# A nanobody against the strand, loops and helix of Agathobacter MutT

An arginine stands out on one face of MutT, the Agathobacter protein annotated as a DNA mismatch repair protein. Its positive charge lies on a short stretch of strand, two places along from a negative aspartate, with loops and a helix nearby. This face is the site for a nanobody whose mutations are chosen by a script, each round building on the running best. All structures and binding effects here are computed predictions, with no experimental measurement behind them.

The target sequence, which may be one domain of the protein: MEMIDIYDKNRRSTGMQLPRKTKLQPGQFMLYVLALIEGKDGKYLITQRALDKKWAAGEWEIPGGGVAAGESSHDAVIREVHEETGLDISNADIRLIDSYCNEDAESGDNYFADIYQIRTDIDLSKVVVDPHEVIDVRLATIDEIRQLHEEIGFLHYKRLCNALSAIPADQSDPS

The starting nanobody: DVQLVESGGGLVQPGGSLRLSCAASESISGFRVLAWYRQGPGEQRELVAVIMRGGDTNYADSVKGRFTISRDNAKNMVYLLMSNLRPEDTAVYYCNRNALAPWGQGTQVTVSS

Predicted structure:
């Protein structure tokens, strides 16, 4: 059973752990991570959700997932990227660029999300996805992501745009 | 750019079957994803079925169990076998490299009694 650590609205650990699929009560939050993986050409790795997903079927997204109990947000993004794409980013330049809170008391969809910028060489031919979960993979510019959002749907698009606007122009620091 | 030409549409009664064909102007064996879309009157284009290079397929819930996508790399053909058709399947059907190629004219499928 995959367990998650529970946080309060101020992102303080409560010391409680719950099964991953537990409907969270008001005031209970989990952690999510999102991976903005940028190759040398300035394009981002994006994946398309399978058509039979219960939520956001066929929409595009950046890799991500829930943070497990006892796992740091930083370690979770490395694990999630590997699980979803086969890429090992443990030696890449990994930077937290934004965090946000989502609270939906009706659904219990309460989480803090950390968005990481990851700069690494990407060979798309070496990306491995589960074809039951992901139906396509691309390297895309921000303009291409905007077009995909307008034509099909891009999950968390507004949050992604906010995170990117927080990065100072021409101050991408590789070291 | 590859050109993809759809055919095989027509008028069919509810519960009927049709087989759509898509002819490619060049080899499809290297294409990672080939797809069928449809667009009903006044609606946005909807992705209904995909077939990946390795043969794996995926379907929208609205057509799952009724539609079958296939590819014949030797003939540069993609097919959509539609069975147990319903009035809501009425649309223009398009084939594409998952939106990477120019759109063809499509083929009209009309399901009406």
């Amino acid at each position: 059973m995959e367990m998650i650590d529970i946080y309060d609205k101020n992102r303080r650990s409560t010391g409680m752990q719950l099964p991953r699929k537990t409907k969270l009560q008001p005031g209970q939050f989990m952690l999510y991570v999102l991976a903005l993986i940028e190759g040398k050409d300035g394009k981002y790795l994006i994946t398309q959700r399978a058509l039979d997903k219960k939520w956001a079927a066929g929409e595009w997204e950046i890799p991500g997932g829930g943070v497990a109990a006892g796992e740091s947000s930083h370690d979770a993004v490395i694990r999630e990227v590997h699980e979803e794409t086969g890429l090992d980013i443990s030696n890449a330049d990994i930077r937290l660029i934004d965090s946000y809170c989502n609270e939906d008391a009706e659904s219990g969809d309460n989480y803090f999300a950390d968005i990481y910028q990851i700069r690494t060489d990407i060979d798309l031919s070496k990306v491995v996805v589960d074809p039951h979960e992901v139906i396509d993979v691309r390297l895309a510019t921000i303009d291409e992501i905007r077009q995909l959002h307008e034509e099909i749907g891009f999950l968390h698009y507004k949050r992604l745009c906010n995170a990117l606007s927080a990065i100072p122009a021409d101050q991408s620091d590789p070291s | 750019d590859v050109q993809l030409v759809e055919s095989g549409g027509g008028l069919v009664q509810p519960g009927g079957s049709l087989r759509l064909s898509c002819a490619a102007s060049e080899s499809i064996s290297g294409f990672r994803v080939l797809a069928w879309y449809r667009q009903g009157p006044g609606e946005q284009r909807e992705l209904v079925a995909v077939i990946m290079r390795g043969g794996d397929t995926n379907y929208a819930d609205s057509v799952k169990g009724r539609f079958t996508i296939s590819r014949d790399n030797a003939k540069n053909m993609v097919y959509l076998l539609m069975s147990n058709l319903r009035p809501e399947d009425t649309a223009v059907y398009y084939c594409n490299r998952n939106a990477l190629a120019p759109w063809g004219q499509g083929t009209q499928v009309t399901v009406s009694s």

Numbering is sequential along each chain and follows no antibody scheme.

The arginine is the target's Arg138. At the start, the nanobody's CDR3 meets it through a backbone hydrogen bond from Asn98 and through packing by Leu100. In CDR1, Val33 rests on the target's Asp136, while Val50, Met52 and Asp56 of CDR2 cover the target's Ile135 and Pro131. The nanobody's Leu47, Asn58, Asp61 and Lys64 engage the target loop running from Ala50 to Asp52.

## The central strand and its surroundings

In round 1, V33T/N98D gives a better predicted binder, which becomes the running best. Threonine keeps valine's packing on the target's Asp136 and adds hydrogen bonds to that residue and to the backbone of Ile135. Asp98 trades asparagine's hydrogen bonds with the target's Gln48, Asp136 and Arg138 for a salt bridge with Arg138. The nanobody also gains helix contacts, with Tyr37 and Ala99 on Ile152 and Leu100 on Glu144. Both mutations suit the strand's polar groups, and neither can be credited alone.

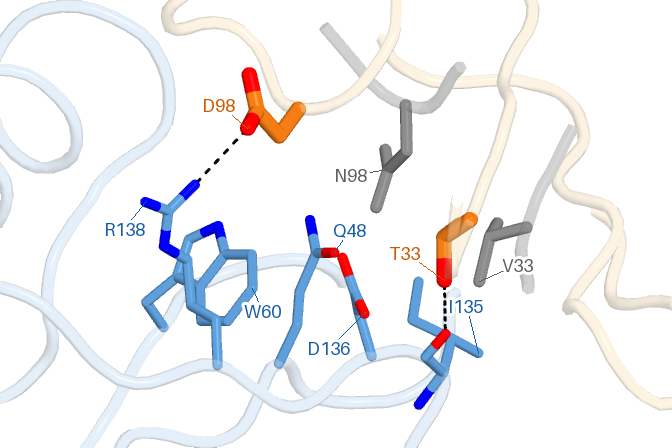
N98D and V33T near the target's Ile135, Asp136 and Arg138, with old side chains in gray, new ones in orange and target residues in blue. These views use one predicted model apiece and draw its polar contacts as dashes; the text counts only contacts that most of the models share.

Round 2 tries V50P/L100T, and the modelled interface deteriorates sharply. The nanobody's Val50 had packed on the target's Ile135, and Leu100 on Glu144, Gln147 and Leu148. The variant has no reliable placement, so its contacts cannot be read. Proline may disturb the strand that carries it, and threonine offers the helix less nonpolar surface.

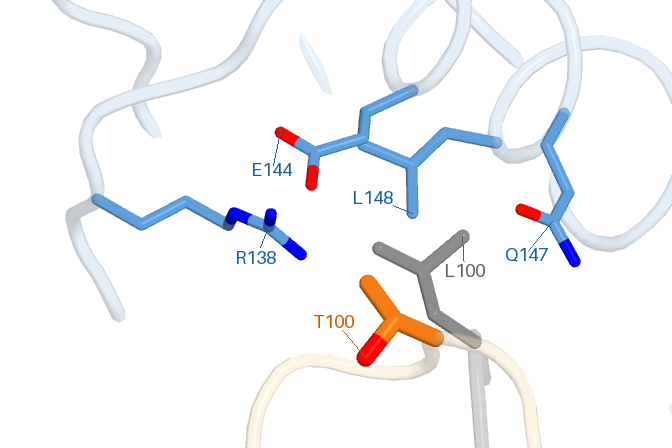
L100T beside the target's Arg138, Glu144, Gln147 and Leu148.

With T33S/D56Y/Y59W in round 3, predicted affinity falls steeply. No dependable complex emerges. Serine retains the hydroxyl of Thr33 but lacks a methyl group that may help it pack on the target's Asp136. The other mutations add bulk where Asp56 met the target's Pro131 and where Tyr59 only grazed Leu51 and Asp52. Any of them could be responsible.

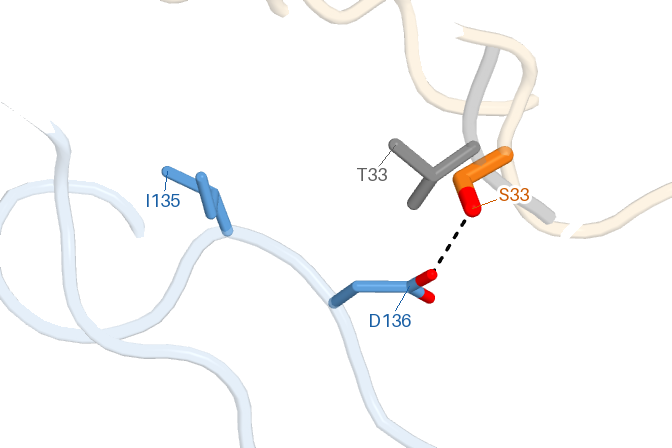
T33S next to the target's Ile135 and Asp136.

## The target's leucine loop and the end of the helix

T33V/N58T/A99V, in round 4, is expected to be a much weaker binder. Its position on the target is uncertain. Returning to valine removes the hydroxyl through which Thr33 bonded to the strand. Threonine puts a branched side chain where Asn58 bonded to the backbone of the target's Leu51 and packed on Ile135, and valine enlarges Ala99 beside the target's Ile152.

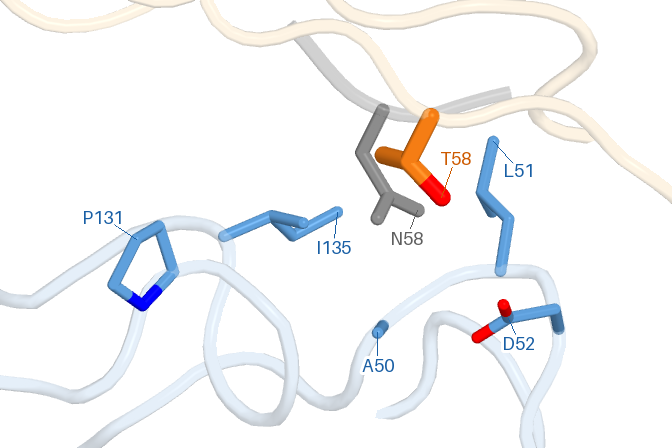
N58T among the target's Ala50, Leu51, Asp52, Pro131 and Ile135.

Round 5 brings N58S/A99V, and predicted affinity rises, making this the running best. Ser58 keeps the hydrogen bond to the backbone of the target's Leu51 and now packs on that leucine in place of Ile135. Val99 reaches the target's Glu151 as well as Ile152. Elsewhere, the nanobody's Arg32 gains packing on Val137, while Tyr37 leaves Ile152. Since A99V appears here too, the loss in round 4 more likely involves T33V or N58T.

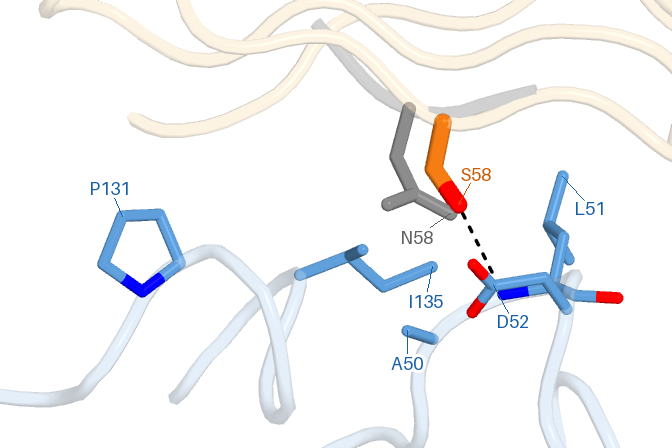
N58S with the target's Ala50, Leu51, Asp52, Pro131 and Ile135.

## The flanks of the strand

R32W/Y59L makes a poorer predicted binder in round 6. The nanobody's Arg32 had packed on the target's Val137 and donated a hydrogen bond to the backbone of Leu124. Tryptophan spreads over Val129, Asp136 and Val137 but loses that bond, while Leu59 only brushes Leu51. Broader packing may not repay the missing polar contact, although the change at position 59 could also contribute.

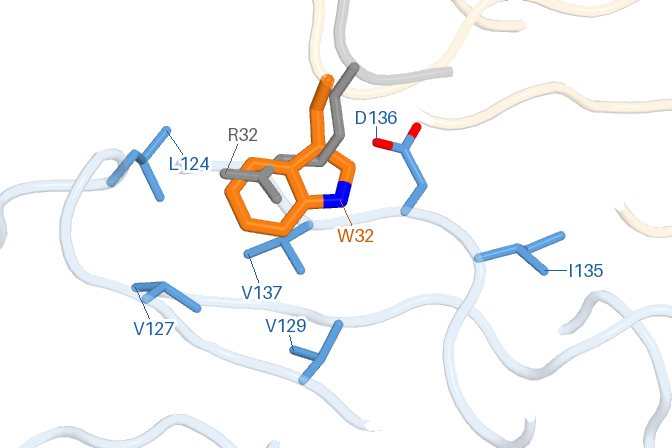
R32W near the target's Leu124, Val129, Asp136 and Val137.

In round 7, R32S/V99A causes a large drop in predicted affinity. Ser32 forms a hydrogen bond with the target's Asp136 but reaches neither Leu124 nor Val137. Ala99 touches the same target residues as valine, Glu151 and Ile152, with a smaller side chain. Together with round 6, this suggests that arginine's combination of length and a hydrogen-bonding tip suits position 32.

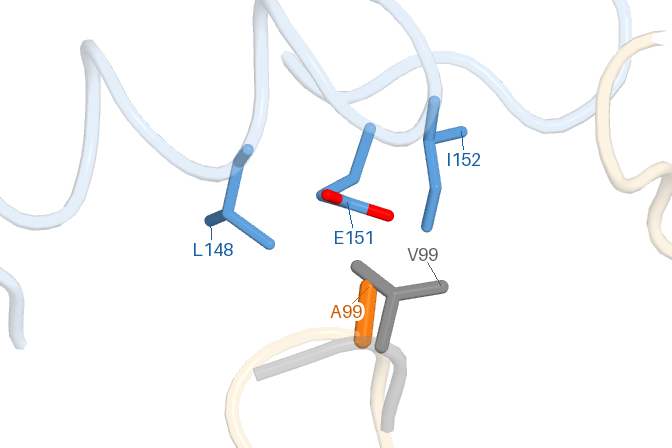
V99A facing the target's Leu148, Glu151 and Ile152.

The modelled interface deteriorates badly with S58Y/Y59F in round 8. The nanobody cannot be placed with any certainty. Tyrosine is probably too large for the spot where Ser58 lay against the backbone of the target's Leu51. Phe59 merely removes a hydroxyl from a residue at the margin, though its effect cannot be separated.

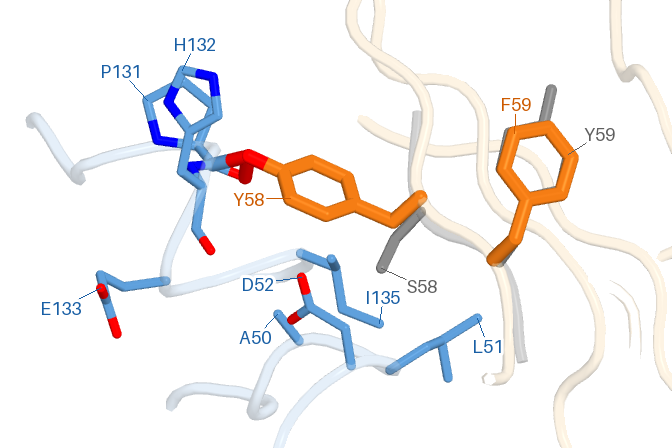
S58Y and Y59F near the target's Leu51, Asp52, Pro131 and Ile135.

Round 9 combines Y59F/L100R, yielding a far poorer predicted binder. Again there is no trustworthy complex to inspect. Leu100 had lain across the target's Glu144, Gln147 and Leu148. Arginine might seem a match for the glutamate, but it replaces a compact nonpolar group and brings a positive charge near the target's Arg138. Y59F remains a possible cause as well.

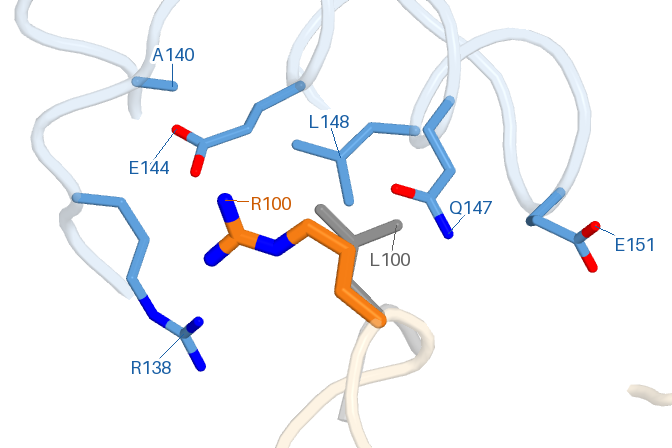
L100R near the target's Arg138, Glu144, Gln147 and Leu148.

For M52F/V99A in round 10, predicted affinity is far lower. The binding arrangement is unresolved. The nanobody's flexible Met52 had fitted against the target's Pro131 and Ile135, where a rigid ring may sit less easily. Alanine also reduces the surface offered to Glu151 and Ile152.

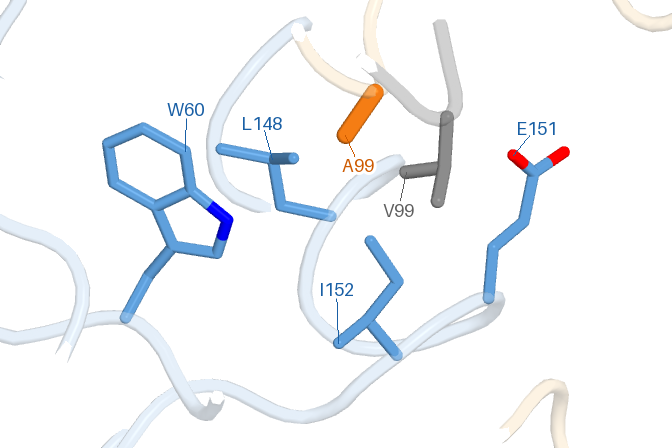
V99A with the target's Trp60, Leu148, Glu151 and Ile152.

## Between the target's arginine and the helix

S29A/F31L/D98W, in round 11, is expected to be a stronger binder and takes over as the running best. The nanobody's positions 29 and 31 have no lasting target contact before or after. Position 98 gives up its salt bridge with Arg138, and tryptophan instead packs on the target's Trp60, Arg138 and Leu148. The nanobody's Arg97 gains a backbone hydrogen bond to Arg138, although this brings like charges close together.

An indole can bury nonpolar surface while lying against an arginine, which plausibly outweighs a salt bridge that must compete with water. The CDR1 mutations may still help indirectly by shaping their loop.

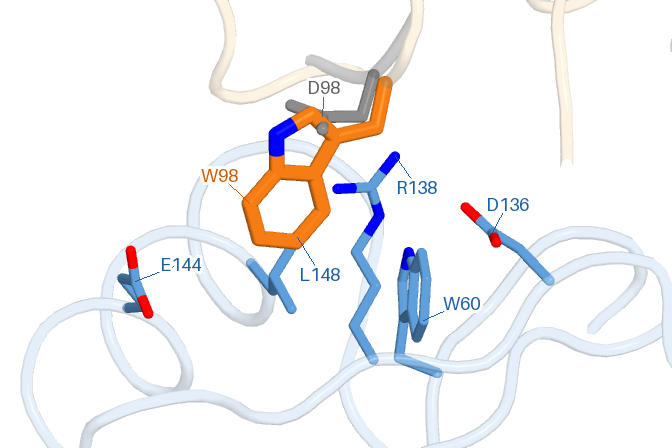
D98W among the target's Trp60, Asp136, Arg138, Glu144 and Leu148.

Round 12 introduces S58M/Y59S/W98L, and the modelled interface deteriorates greatly. No credible placement is found. Leucine is hydrophobic but probably too small to span the target's Trp60, Arg138 and Leu148 as tryptophan did. Meanwhile, Met58 lacks the hydroxyl that bonded to the backbone of Leu51, and Ser59 removes a ring beside that loop.

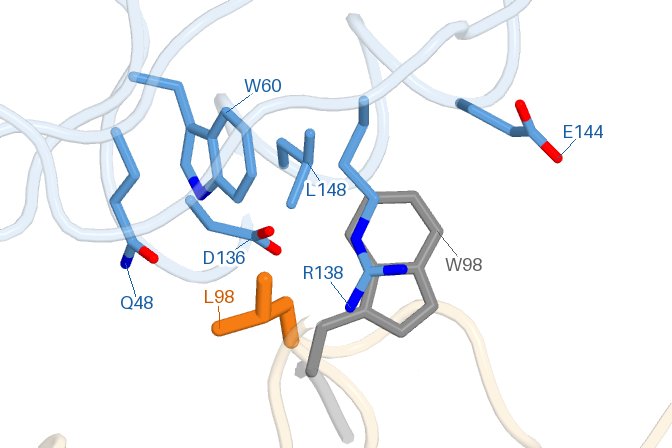
W98L near the target's Trp60, Arg138 and Leu148.

M52F/W98D is a much poorer predicted binder in round 13. Its contacts cannot be assigned reliably. Aspartate forfeits tryptophan's packing, but earlier designs with Asp98 did form a defined complex. Suspicion therefore also falls on Phe52, which replaces the methionine on the target's Pro131 and Ile135, as it did in round 10.

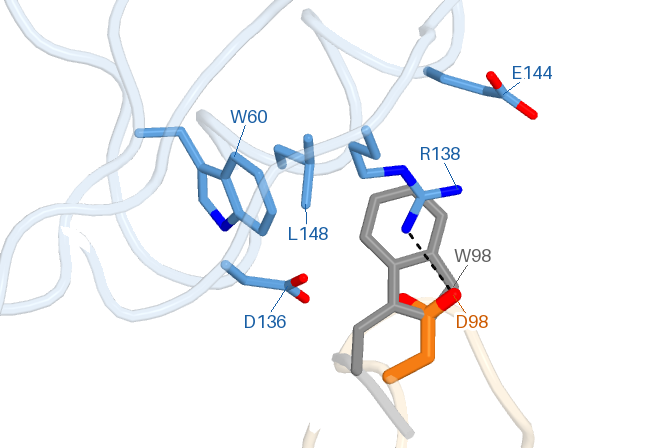
W98D beside the target's Trp60, Asp136, Arg138 and Leu148.

In round 14, S58P/L100I lowers predicted affinity severely. Ile100 meets the same helix residues as leucine. Pro58, however, loses the hydrogen bond and packing at the target's Leu51 and lies on Ile135 instead. The nanobody's Thr33 and Val50 lose their contacts with Ile135, and Lys64 loses its salt bridge with Asp52. New contacts from Arg32 to the backbone of the target's Val127 and from Trp98 to Glu144 evidently do not compensate. The pattern suggests that proline unsettles the CDR2 side of the interface.

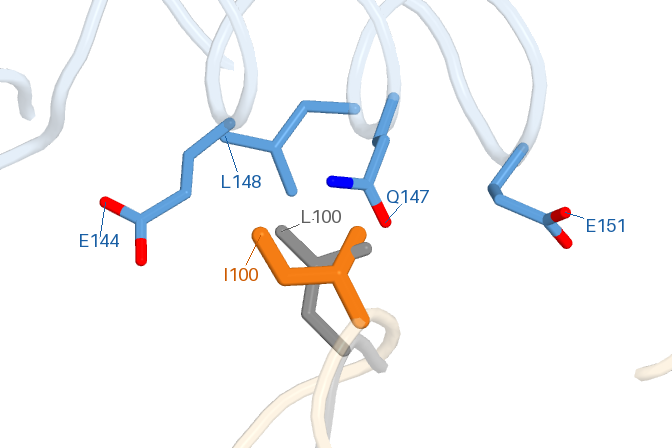
L100I against the target's Glu144, Gln147, Leu148 and Glu151.

With Y59F/W98E/V99F in round 15, the nanobody is expected to bind far more weakly. Glu98 packs on the target's Arg138 and forms a salt bridge with it, but loses Trp60 and Leu148. Phe99 packs on the target's Leu148, Glu151 and Ile152, which Val99 touches only lightly in the running best. Phe59 stays marginal. Neither the charge pair nor the added helix packing appears to replace the tryptophan.

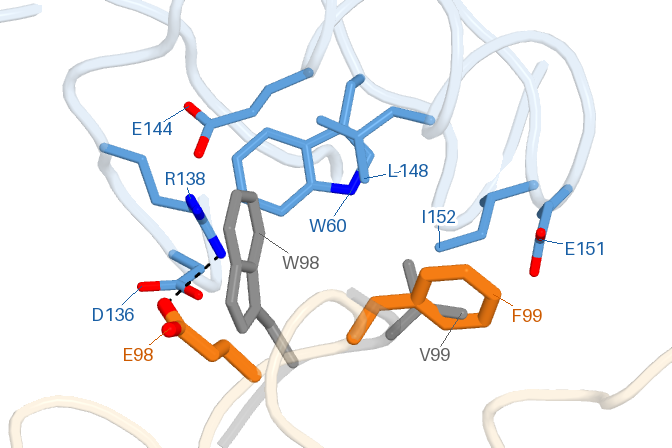
W98E and V99F near the target's Trp60, Arg138, Leu148, Glu151 and Ile152.

## The interface as a whole

The best design overall comes from round 11 and carries S29A/F31L/V33T/N58S/N98W/A99V. It is a far better predicted binder than the start, and its interface is modelled with confidence.

Its sequence: DVQLVESGGGLVQPGGSLRLSCAASESIAGLRTLAWYRQGPGEQRELVAVIMRGGDTSYADSVKGRFTISRDNAKNMVYLLMSNLRPEDTAVYYCNRWVLAPWGQGTQVTVSS

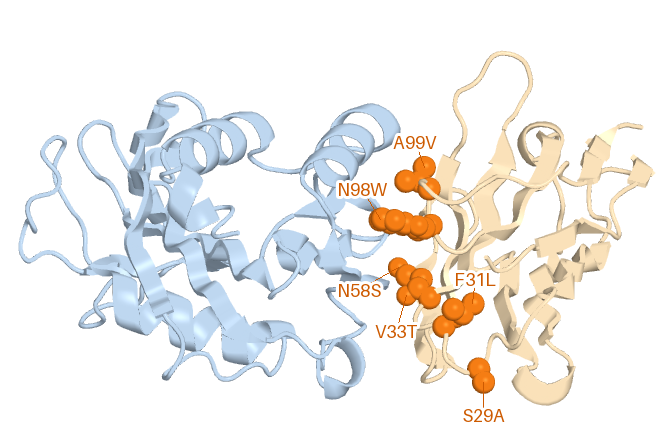
The whole final complex, with the target pale blue, the nanobody pale orange and side chains that differ from the start as orange spheres.

The predictions favor a large aromatic side chain at nanobody position 98, spanning the target's Trp60, Arg138 and Leu148, over an acid paired with the arginine. They favor threonine at 33 to bond with the Ile135 backbone and Asp136, and arginine at 32 to reach the Leu124 backbone. At 58, a small polar serine suits the Leu51 loop, supported by the nanobody's Leu47 and by Lys64 paired with Asp52. Moderate nonpolar side chains complete the surface, with Val50 and Met52 over Ile135, and Leu100 and the lightly touching Val99 along the helix.

The modelled results argue against proline at 50 or 58, bulk at 58, a ring at 52, and polar or charged residues at 100. Every variant that replaces Tyr59 also fares worse, which its slight contacts do not explain. Because the mutations always come in groups, these preferences are inferences about combinations, and less certain for any single residue.